# Side-chain swaps in a minibinder against phosphatidylinositol-4-phosphate 5-kinase

The target is phosphatidylinositol-4-phosphate 5-kinase from Aquipluma nitroreducens.

Target sequence: MREYTLKDGKVNGSYKFYNELGRLVSDQYYKDGEPNGYLKTFYPSGQVKSEGNMKPGGDISGPTREYYENGTLKSDGMISGQFPNISTQTKNYSEDGKLRSEIITSNGEFVYSVTYDDQGRITSEQKPGNIISYWYEQNTGKRHVSINGVEQK

Starting binder sequence: DEAFFNAALRAKRNIMRLAKSNIDEAIKLLEILIAYVDHKSERNPGDPNIFYLQQLLHELLDELEKRR

The predicted pose of the binder on its target:
């Protein structure tokens, strides 16, 4: 089921899509019959799951956000380029609001990632073909480094 | 439209490769790809190639979500 308004015979404003159980799935803004503006998706509970922006031609670009069902930020990202050459940069958070990782892709391919522990300390970095791991001694905080599984001194 | 179809298949293959070690970002890229394909389908109702691609991508999304 769909809910929308026409202006001069064209979809204009909010375009809502509901599944067969009557639950809101998505809300997409239209201007003069074209997707142009916000795009939101929803959990079955009605809470916002994701936000983004669509431009005419079906381009999703610019800031994006995802949320946990309790409303806290799950990811904060940036989408750049145009299909088929889409690049992304995304920060991922745990439900308690702590930054857990960041990842970068270019043209759909992995470029870089980093992960963090509960104290905000780096625990890994990855590039194509290269993985650097970090771990910390519980009592001293001394950092140990491994490169591609080989512990460093 | 053949160019679009081939580009979408390449993107799908890249997404599957990314999913091996970065499943959350692979799902994000897949959702972006699905949005492009859904828009293309809206403009080309009844195109069997676009419909096939939509089914393929939604099935992949379901599979990746189970692994997350």
């Amino acid at each position: 089921m769909r809910e929308y308004t026409l202006k001069d015979g064209k979809v204009n404003g909010s375009y809502k899509f509901y599944n067969e159980l009557g639950r809101l799935v998505s809300d997409q803004y239209y201007k003069d019959g074209e997707p142009n503006g916000y795009l939101k998706t929803f959990y079955p509970s009605g809470q916002v799951k994701s936000e983004g922006n669509m431009k005419p031609g079906g381009d999703i670009s610019g800031p994006t956000r995802e949320y946990y069902e309790n409303g806290t930020l799950k990811s904060d990202g940036m989408i750049s380029g145009q299909f088929p050459n889409i690049s992304t940069q995304t920060k991922n958070y745990s439900e308690d609001g702590k930054l857990r990782s960041e990842i970068i892709t270019s043209n759909g391919e992995f470029v870089y990632s980093v992960t963090y522990d509960d104290q905000g300390r780096i625990t890994s970095e990855q590039k194509p073909g290269n993985i650097i791991s970090y771990w910390y001694e519980q009592n001293t905080g001394k950092r140990h480094v491994s490169i591609n599984g080989v512990e460093q001194k | 439209d053949e160019a679009f179809f081939n580009a979408a298949l390449r993107a799908k293959r890249n997404i599957m490769r990314l999913a091996k070690s970065n499943i959350d970002e692979a799902i994000k890229l897949l959702e972006i790809l699905i949005a492009y394909v859904d828009h293309k389908s809206e403009r080309n109702p009844g195109d069997p190639n676009i419909f096939y691609l939509q089914q393929l991508l939604h099935e992949l999304l379901d599979e990746l979500e189970k692994r997350r």

All structures and effects on binding are computed, with none measured by experiment.

## Asparagine 22 to aspartate

The binder's Asn22, in the loop between its first and second helices, rests against the target's Ile103 and Phe110. Swapping it for aspartate is predicted to impair binding greatly, and no reliable complex emerges. A negative charge is probably costly beside these nonpolar side chains. The starting design stays.

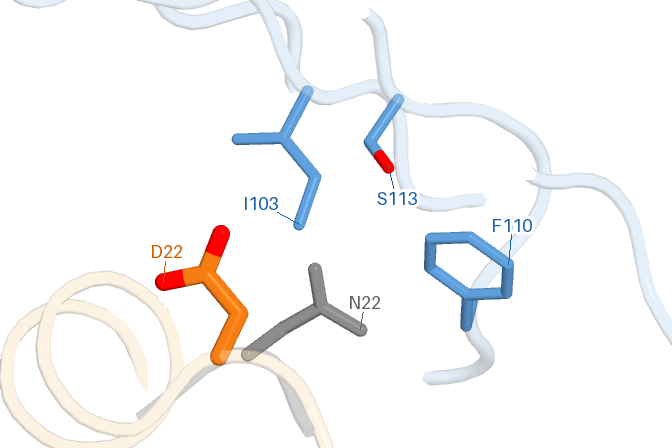
Binder asparagine 22 to aspartate, with the old side chain in gray, the new one in orange and target Ile103, Phe110 and Ser113 in blue. Dashes in these pictures mark polar contacts in a single prediction; some don't hold up in repeat predictions, and the text doesn't count them.

## Arginine 17 to methionine, leucine 18 to valine, lysine 28 to alanine

On the binder's first helix, Arg17 grazes target Glu109, and Leu18 lies against target Thr105 and Phe110. On its second, Lys28 hydrogen-bonds to target Thr64 and Thr90 and touches Ile79. The predicted loss is large, leaving the binder's placement uncertain. Shortening positions 18 and 28 plausibly removes packing and hydrogen bonds, but the swaps cannot be judged separately.

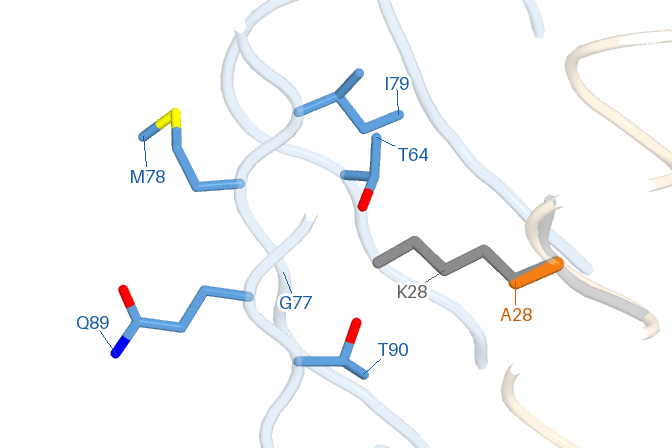
Binder lysine 28 to alanine, overlaid on the earlier pose, with target Thr64, Ile79 and Thr90.

## Glutamate 25 to leucine, leucine 29 to threonine

On the binder's second helix, Glu25 hydrogen-bonds to target Thr88 and Thr90 and touches Ile103, while binder Leu29 meets target Thr105 and Gly108. Predicted affinity decreases sharply, without a dependable bound structure. The pair probably mismatches this surface: leucine cannot bond to the threonine hydroxyls, and threonine brings less nonpolar bulk to position 29.

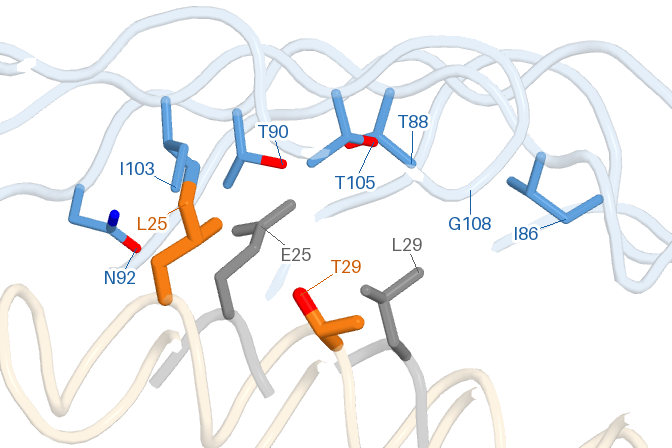
Binder glutamate 25 to leucine and leucine 29 to threonine, with target Thr88, Thr90, Ile103 and Thr105.

## Glutamate 42 to methionine

Farther along the second helix, binder Glu42 hydrogen-bonds to target Tyr30. Methionine here is predicted to improve binding, making this the best design so far. The new side chain holds no consistent contact with the target in this model, so the contacts do not explain the gain.

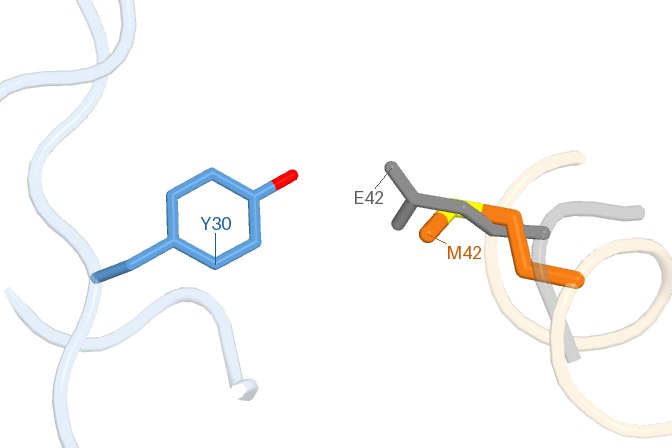
Binder glutamate 42 to methionine, with target Tyr30.

## Asparagine 22 to serine, alanine 35 to valine

The binder's loop residue Asn22 now touches target Ile103, and its second-helix Ala35 sits against target Ile60. The design is predicted to bind better, and both swaps are carried forward.

Binder Ser22 only brushes target Ile103, while Val35 keeps alanine's partner. Binder Ser21 gains packing with target Phe110, and binder Tyr36 gains hydrogen bonds to target Asp59 and the Ile60 backbone, although binder His39 leaves target Gly57. A small, uncharged loop residue and a fuller nonpolar side chain may together seat the helices better.

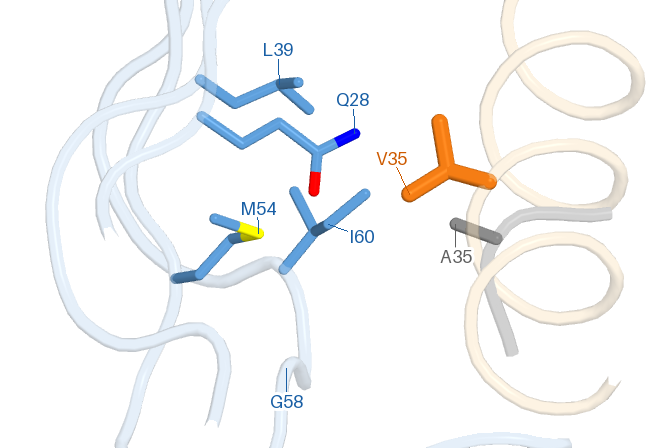
Binder alanine 35 to valine, with target Leu39, Met54 and Ile60.

## Serine 22 to leucine, glutamate 25 to alanine, methionine 42 to serine

Binder Ser22 skims target Ile103, binder Glu25 bonds to target Thr88 and Thr90, and binder Met42 now lies against target Tyr15 and Tyr30. These swaps bring a large predicted loss, with no convincing placement on the target. Removing the glutamate's hydrogen bonds is one possible cause, alongside added bulk in the loop and lost methionine packing.

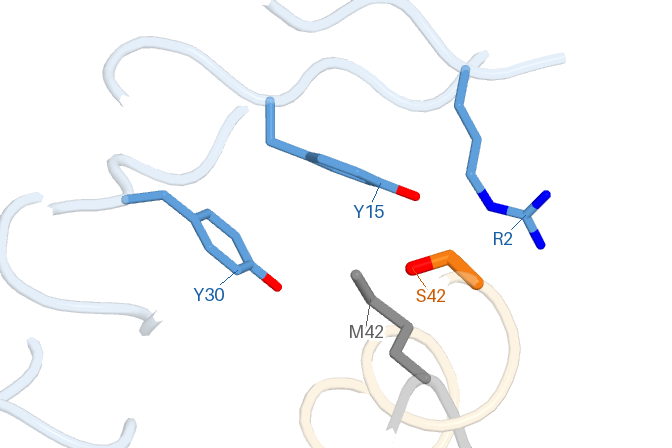
Binder methionine 42 to serine, overlaid on the earlier pose, with target Arg2, Tyr15 and Tyr30.

## Tyrosine 36 to phenylalanine

Binder Tyr36, on the second helix, nestles against target Asp59 and Phe83 and hydrogen-bonds to Asp59 and the Ile60 backbone. Phenylalanine, which lacks only the hydroxyl, is predicted to bind far worse.

The ring still meets target Met54, Gly58, Ile60 and Phe83, but its hydrogen bonds vanish. Binder Ile32, Val35 and His39 also lose their respective contacts with target Ile79, Ile60 and Gln28. The hydroxyl seems to hold this stretch of helix in position.

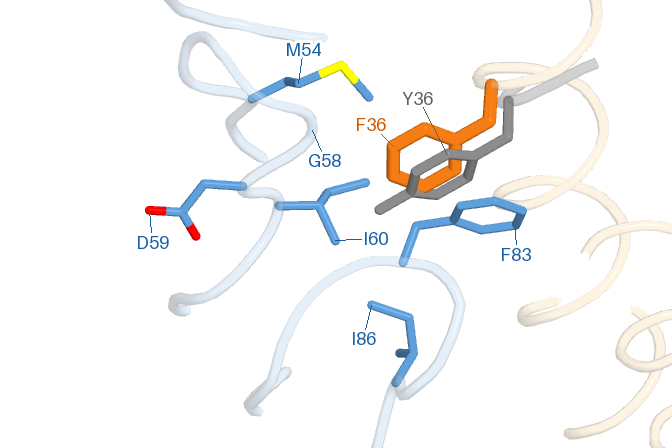
Binder tyrosine 36 to phenylalanine, with target Met54, Asp59, Ile60 and Phe83.

## Glutamate 31 to leucine

Binder Glu31, also on the second helix, makes only glancing contact with target Lys49. With leucine, predicted affinity decreases steeply. Leucine finds no lasting partner, and binder Tyr36 and His39 lose their hydrogen bonds to the target. Opposite charges attract even without close contact, so the glutamate may help align the helix.

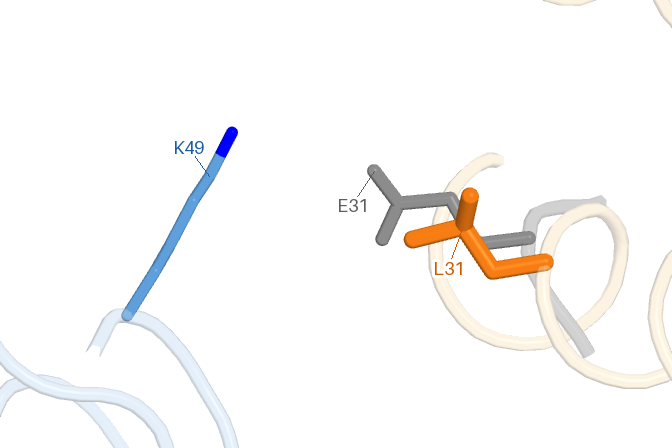
Binder glutamate 31 to leucine, with target Lys49.

## Asparagine 14 to arginine, leucine 33 to valine, histidine 39 to arginine

On the first helix, binder Asn14 lightly touches target Asn107, Gly108 and Glu109. On the second, binder Leu33 meets target Phe83, and binder His39 hydrogen-bonds to target Gln28 while resting on Pro35 and Gly58. The result is a predicted gain, and this becomes the best design so far.

Binder Arg14 hydrogen-bonds to target Asn85 and the Pro84 backbone and lies against Gly108. Binder Val33 and Arg39 keep their predecessors' packing partners, with Arg39 now bonding to the backbone of target Gly58. Binder Leu29 also reaches target Ile86. Long hydrogen-bond donors plausibly suit these target loops, although no swap can be credited alone.

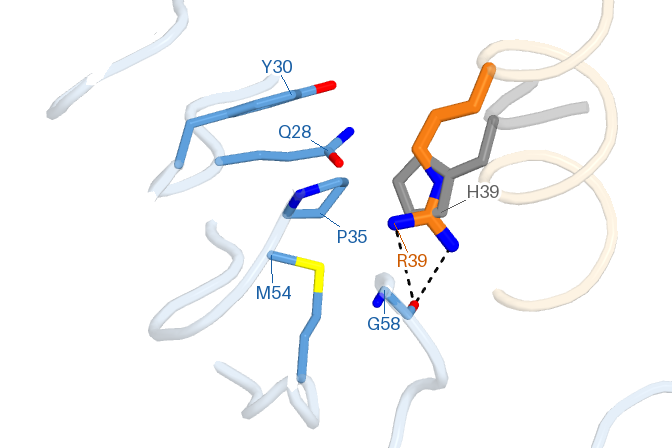
Binder histidine 39 to arginine, with target Gln28, Pro35 and Gly58.

## Aspartate 1 to serine, glutamate 31 to leucine, isoleucine 32 to valine

The binder's terminal Asp1 has no regular target partner. Its Glu31 now forms a salt bridge with target Lys49, and its Ile32 touches target Ile60 and Ile79. The combination is predicted to impair binding severely.

Neither Ser1 nor Leu31 of the binder steadily engages the target, and its Val32 keeps only target Ile60. Binder Arg39 gains a backbone bond to target Gly57, but binder Arg14 loses its bond to target Pro84, and binder Tyr36 its packing with target Ile60. The missing salt bridge and reduced packing probably both contribute.

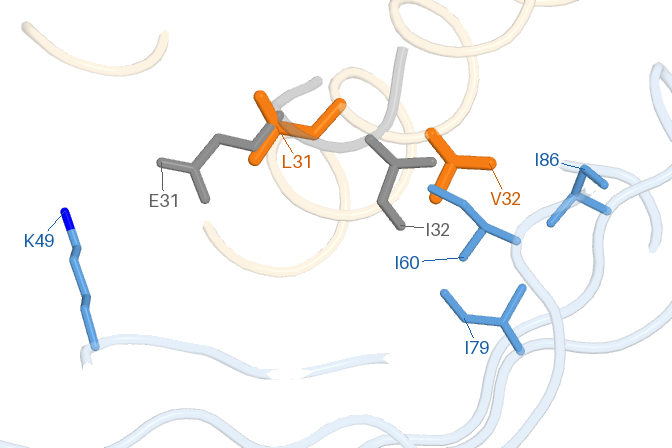
Binder isoleucine 32 to valine and glutamate 31 to leucine, with target Lys49, Ile60 and Ile79.

## Tyrosine 36 to phenylalanine, with binder Arg14, Val33 and Arg39

In the best design so far, binder Tyr36 bonds to target Asp59 and the Ile60 backbone, and presses against those residues and Phe83. Phenylalanine is predicted to bind worse here too.

Its ring contacts target Gly58, Ile60 and Phe83. However, binder Arg14 and Arg39 lose their bonds to the target backbone, and binder Val35 leaves target Ile60. Aromatic packing apparently cannot replace the hydroxyl's anchoring.

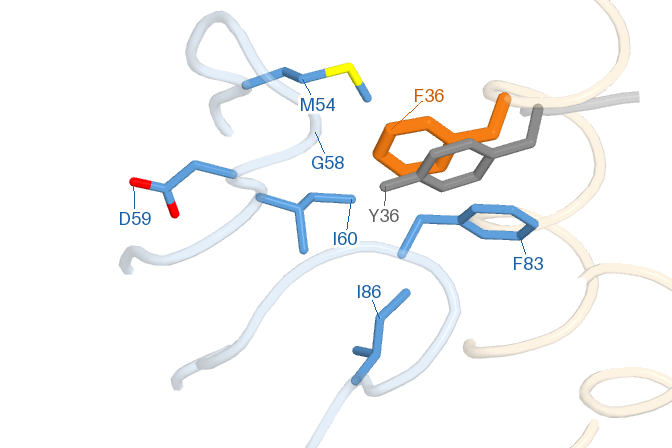
Binder tyrosine 36 to phenylalanine, with target Gly58, Asp59, Ile60 and Phe83.

## Serine 21 to valine, tyrosine 36 to phenylalanine

Binder Ser21 ends the first helix against target Phe110, while binder Tyr36 bonds to target Asp59 and Ile60. Predicted affinity decreases with this pair.

Valine keeps the Phe110 contact, and phenylalanine touches target Asp59 and Phe83. Binder Ile32 picks up target Ile86, but binder Arg14 loses its bond to target Pro84. The loss resembles that from phenylalanine alone, suggesting that valine offers little compensation.

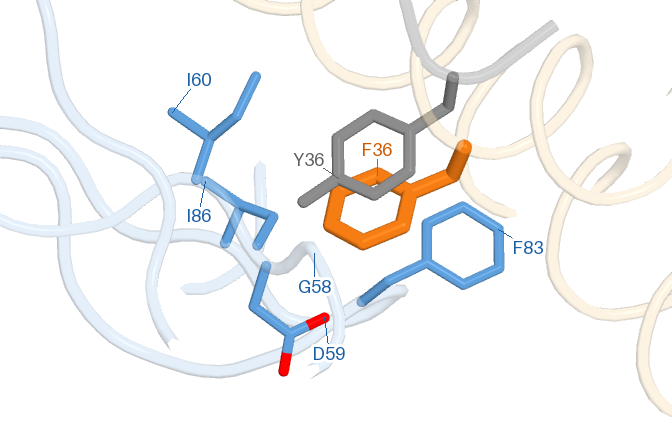
Binder tyrosine 36 to phenylalanine, with target Asp59, Phe83 and Ile86.

## Alanine 11 to arginine, tyrosine 36 to valine, arginine 39 to lysine

Binder Ala11, on the first helix, just reaches target Pro84. Binder Tyr36 engages target Asp59, Ile60 and Phe83, and binder Arg39 engages target Pro35 and Gly58. The predicted loss is large, and the bound arrangement is unresolved. Valine lacks both ring and hydroxyl, a likely cost, though crowding at position 11 or lysine's shorter reach could also matter.

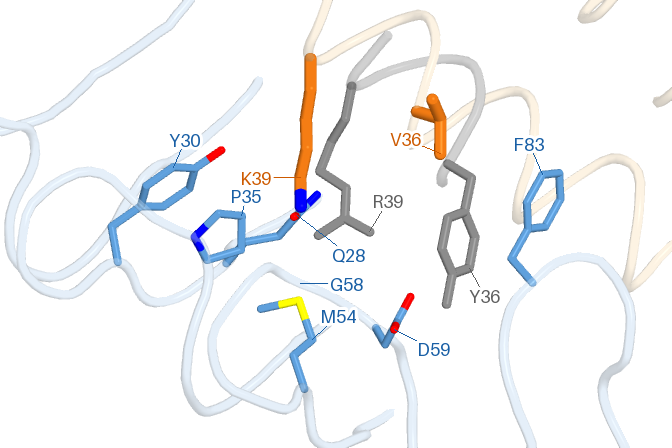
Binder tyrosine 36 to valine and arginine 39 to lysine, overlaid on the earlier pose, with target Pro35, Gly58, Asp59 and Phe83.

## Leucine 29 to isoleucine, tyrosine 36 to phenylalanine

Binder Leu29 rests on target Ile86, and binder Tyr36 supplies its bonds to target Asp59 and Ile60. These swaps are predicted to impair binding.

Isoleucine touches target Ile86 and Thr88, and phenylalanine meets target Gly58, Ile60 and Phe83. Binder Arg14, Glu31 and Val35 lose their respective interactions with target Pro84, Lys49 and Ile60. The added packing seems insufficient to offset the missing polar bonds.

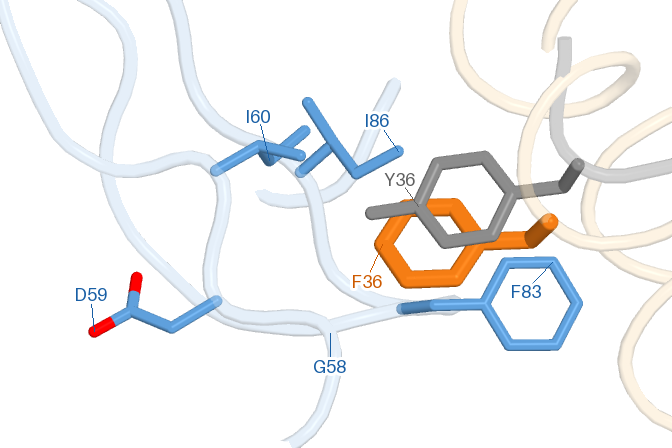
Binder tyrosine 36 to phenylalanine, with target Gly58, Ile60, Phe83 and Ile86.

## Phenylalanine 5 to histidine, tyrosine 36 to phenylalanine

Binder Phe5, on the first helix, makes no persistent target contact, whereas binder Tyr36 bonds to target Asp59 and Ile60. This design is predicted to bind much worse.

Histidine likewise finds no steady partner. The new phenylalanine meets target Gly58, Ile60 and Phe83, and binder Arg14, Glu31 and Val35 lose the same interactions as in the preceding design. The loss exceeds that from the tyrosine swap alone, implicating histidine, but the contacts do not clearly show why.

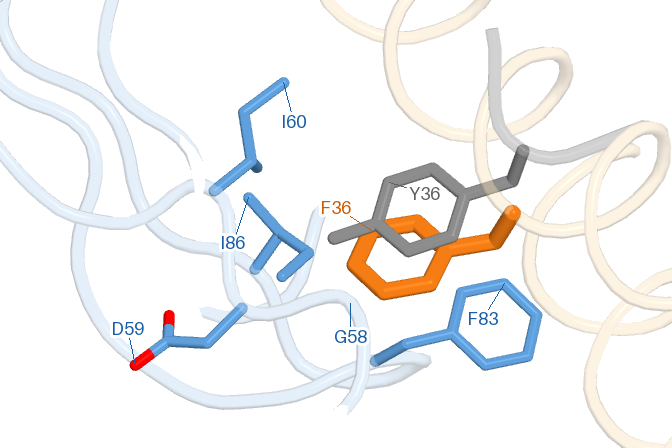
Binder tyrosine 36 to phenylalanine, with target Asp59, Ile60 and Phe83.

## Phenylalanine 4 to methionine, alanine 7 to isoleucine, glutamate 25 to glutamine

The binder's first-helix Phe4 and Ala7 lie against target Phe83, with the alanine also touching target Pro84. Binder Glu25 bonds to target Thr88 and Thr90. Predicted affinity decreases greatly, and no trustworthy complex results. The first-helix swaps may disturb a close fit, while neutral glutamine may accept hydrogen bonds less strongly than glutamate.

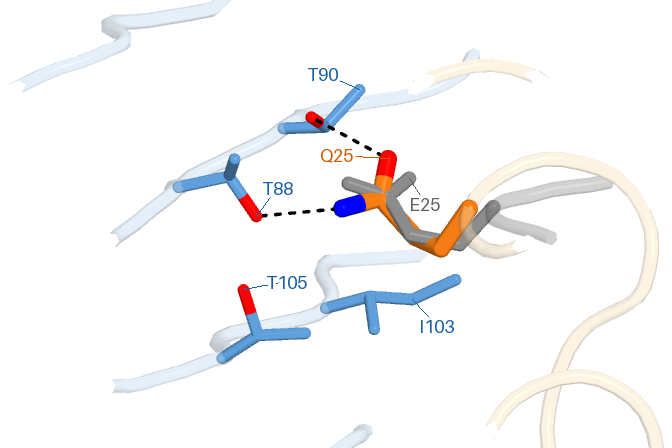
Binder glutamate 25 to glutamine, with target Thr88, Thr90, Ile103 and Thr105.

## The best design and what the target wants

The best design overall carries asparagine 14 to arginine, asparagine 22 to serine, leucine 33 to valine, alanine 35 to valine, histidine 39 to arginine and glutamate 42 to methionine. It is predicted to bind far better than the start, with a confidently modelled interface.

Final binder sequence: DEAFFNAALRAKRRIMRLAKSSIDEAIKLLEIVIVYVDRKSMRNPGDPNIFYLQQLLHELLDELEKRR

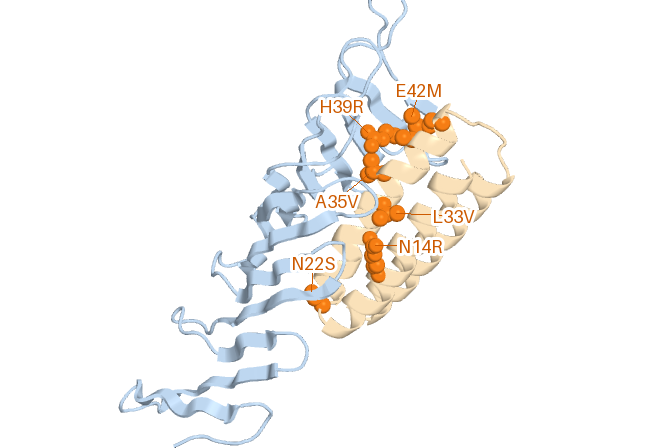
The whole final complex, with the target in pale blue, the binder in pale orange and side chains that differ from the start as orange spheres.

The predictions favor nonpolar packing held in place by polar bonds. Binder Phe4, Ala7 and Val33 gather around target Phe83, and binder Leu18 covers target Thr105 and Phe110. Binder Leu29, Ile32 and Val35 meet the patch formed by target Ile60, Ile79 and Ile86. At binder position 42, methionine is favored over glutamate and ends up against target Tyr15.

Among the binder's polar groups, single swaps most clearly support the Tyr36 hydroxyl, facing target Asp59 and Ile60, and acidic Glu31, facing target Lys49. Combined swaps suggest keeping binder Glu25 opposite target Thr88 and Thr90, and using arginines at 14 and 39 to reach the target's loop backbones. They also favor a small, neutral residue at binder position 22.

In the binder, the predictions argue against aspartate at 22, leucine at 31, phenylalanine at 36 and probably histidine at 5. Shortening positions 18, 28 or 32 also looks unfavorable, although that evidence comes only from combined swaps.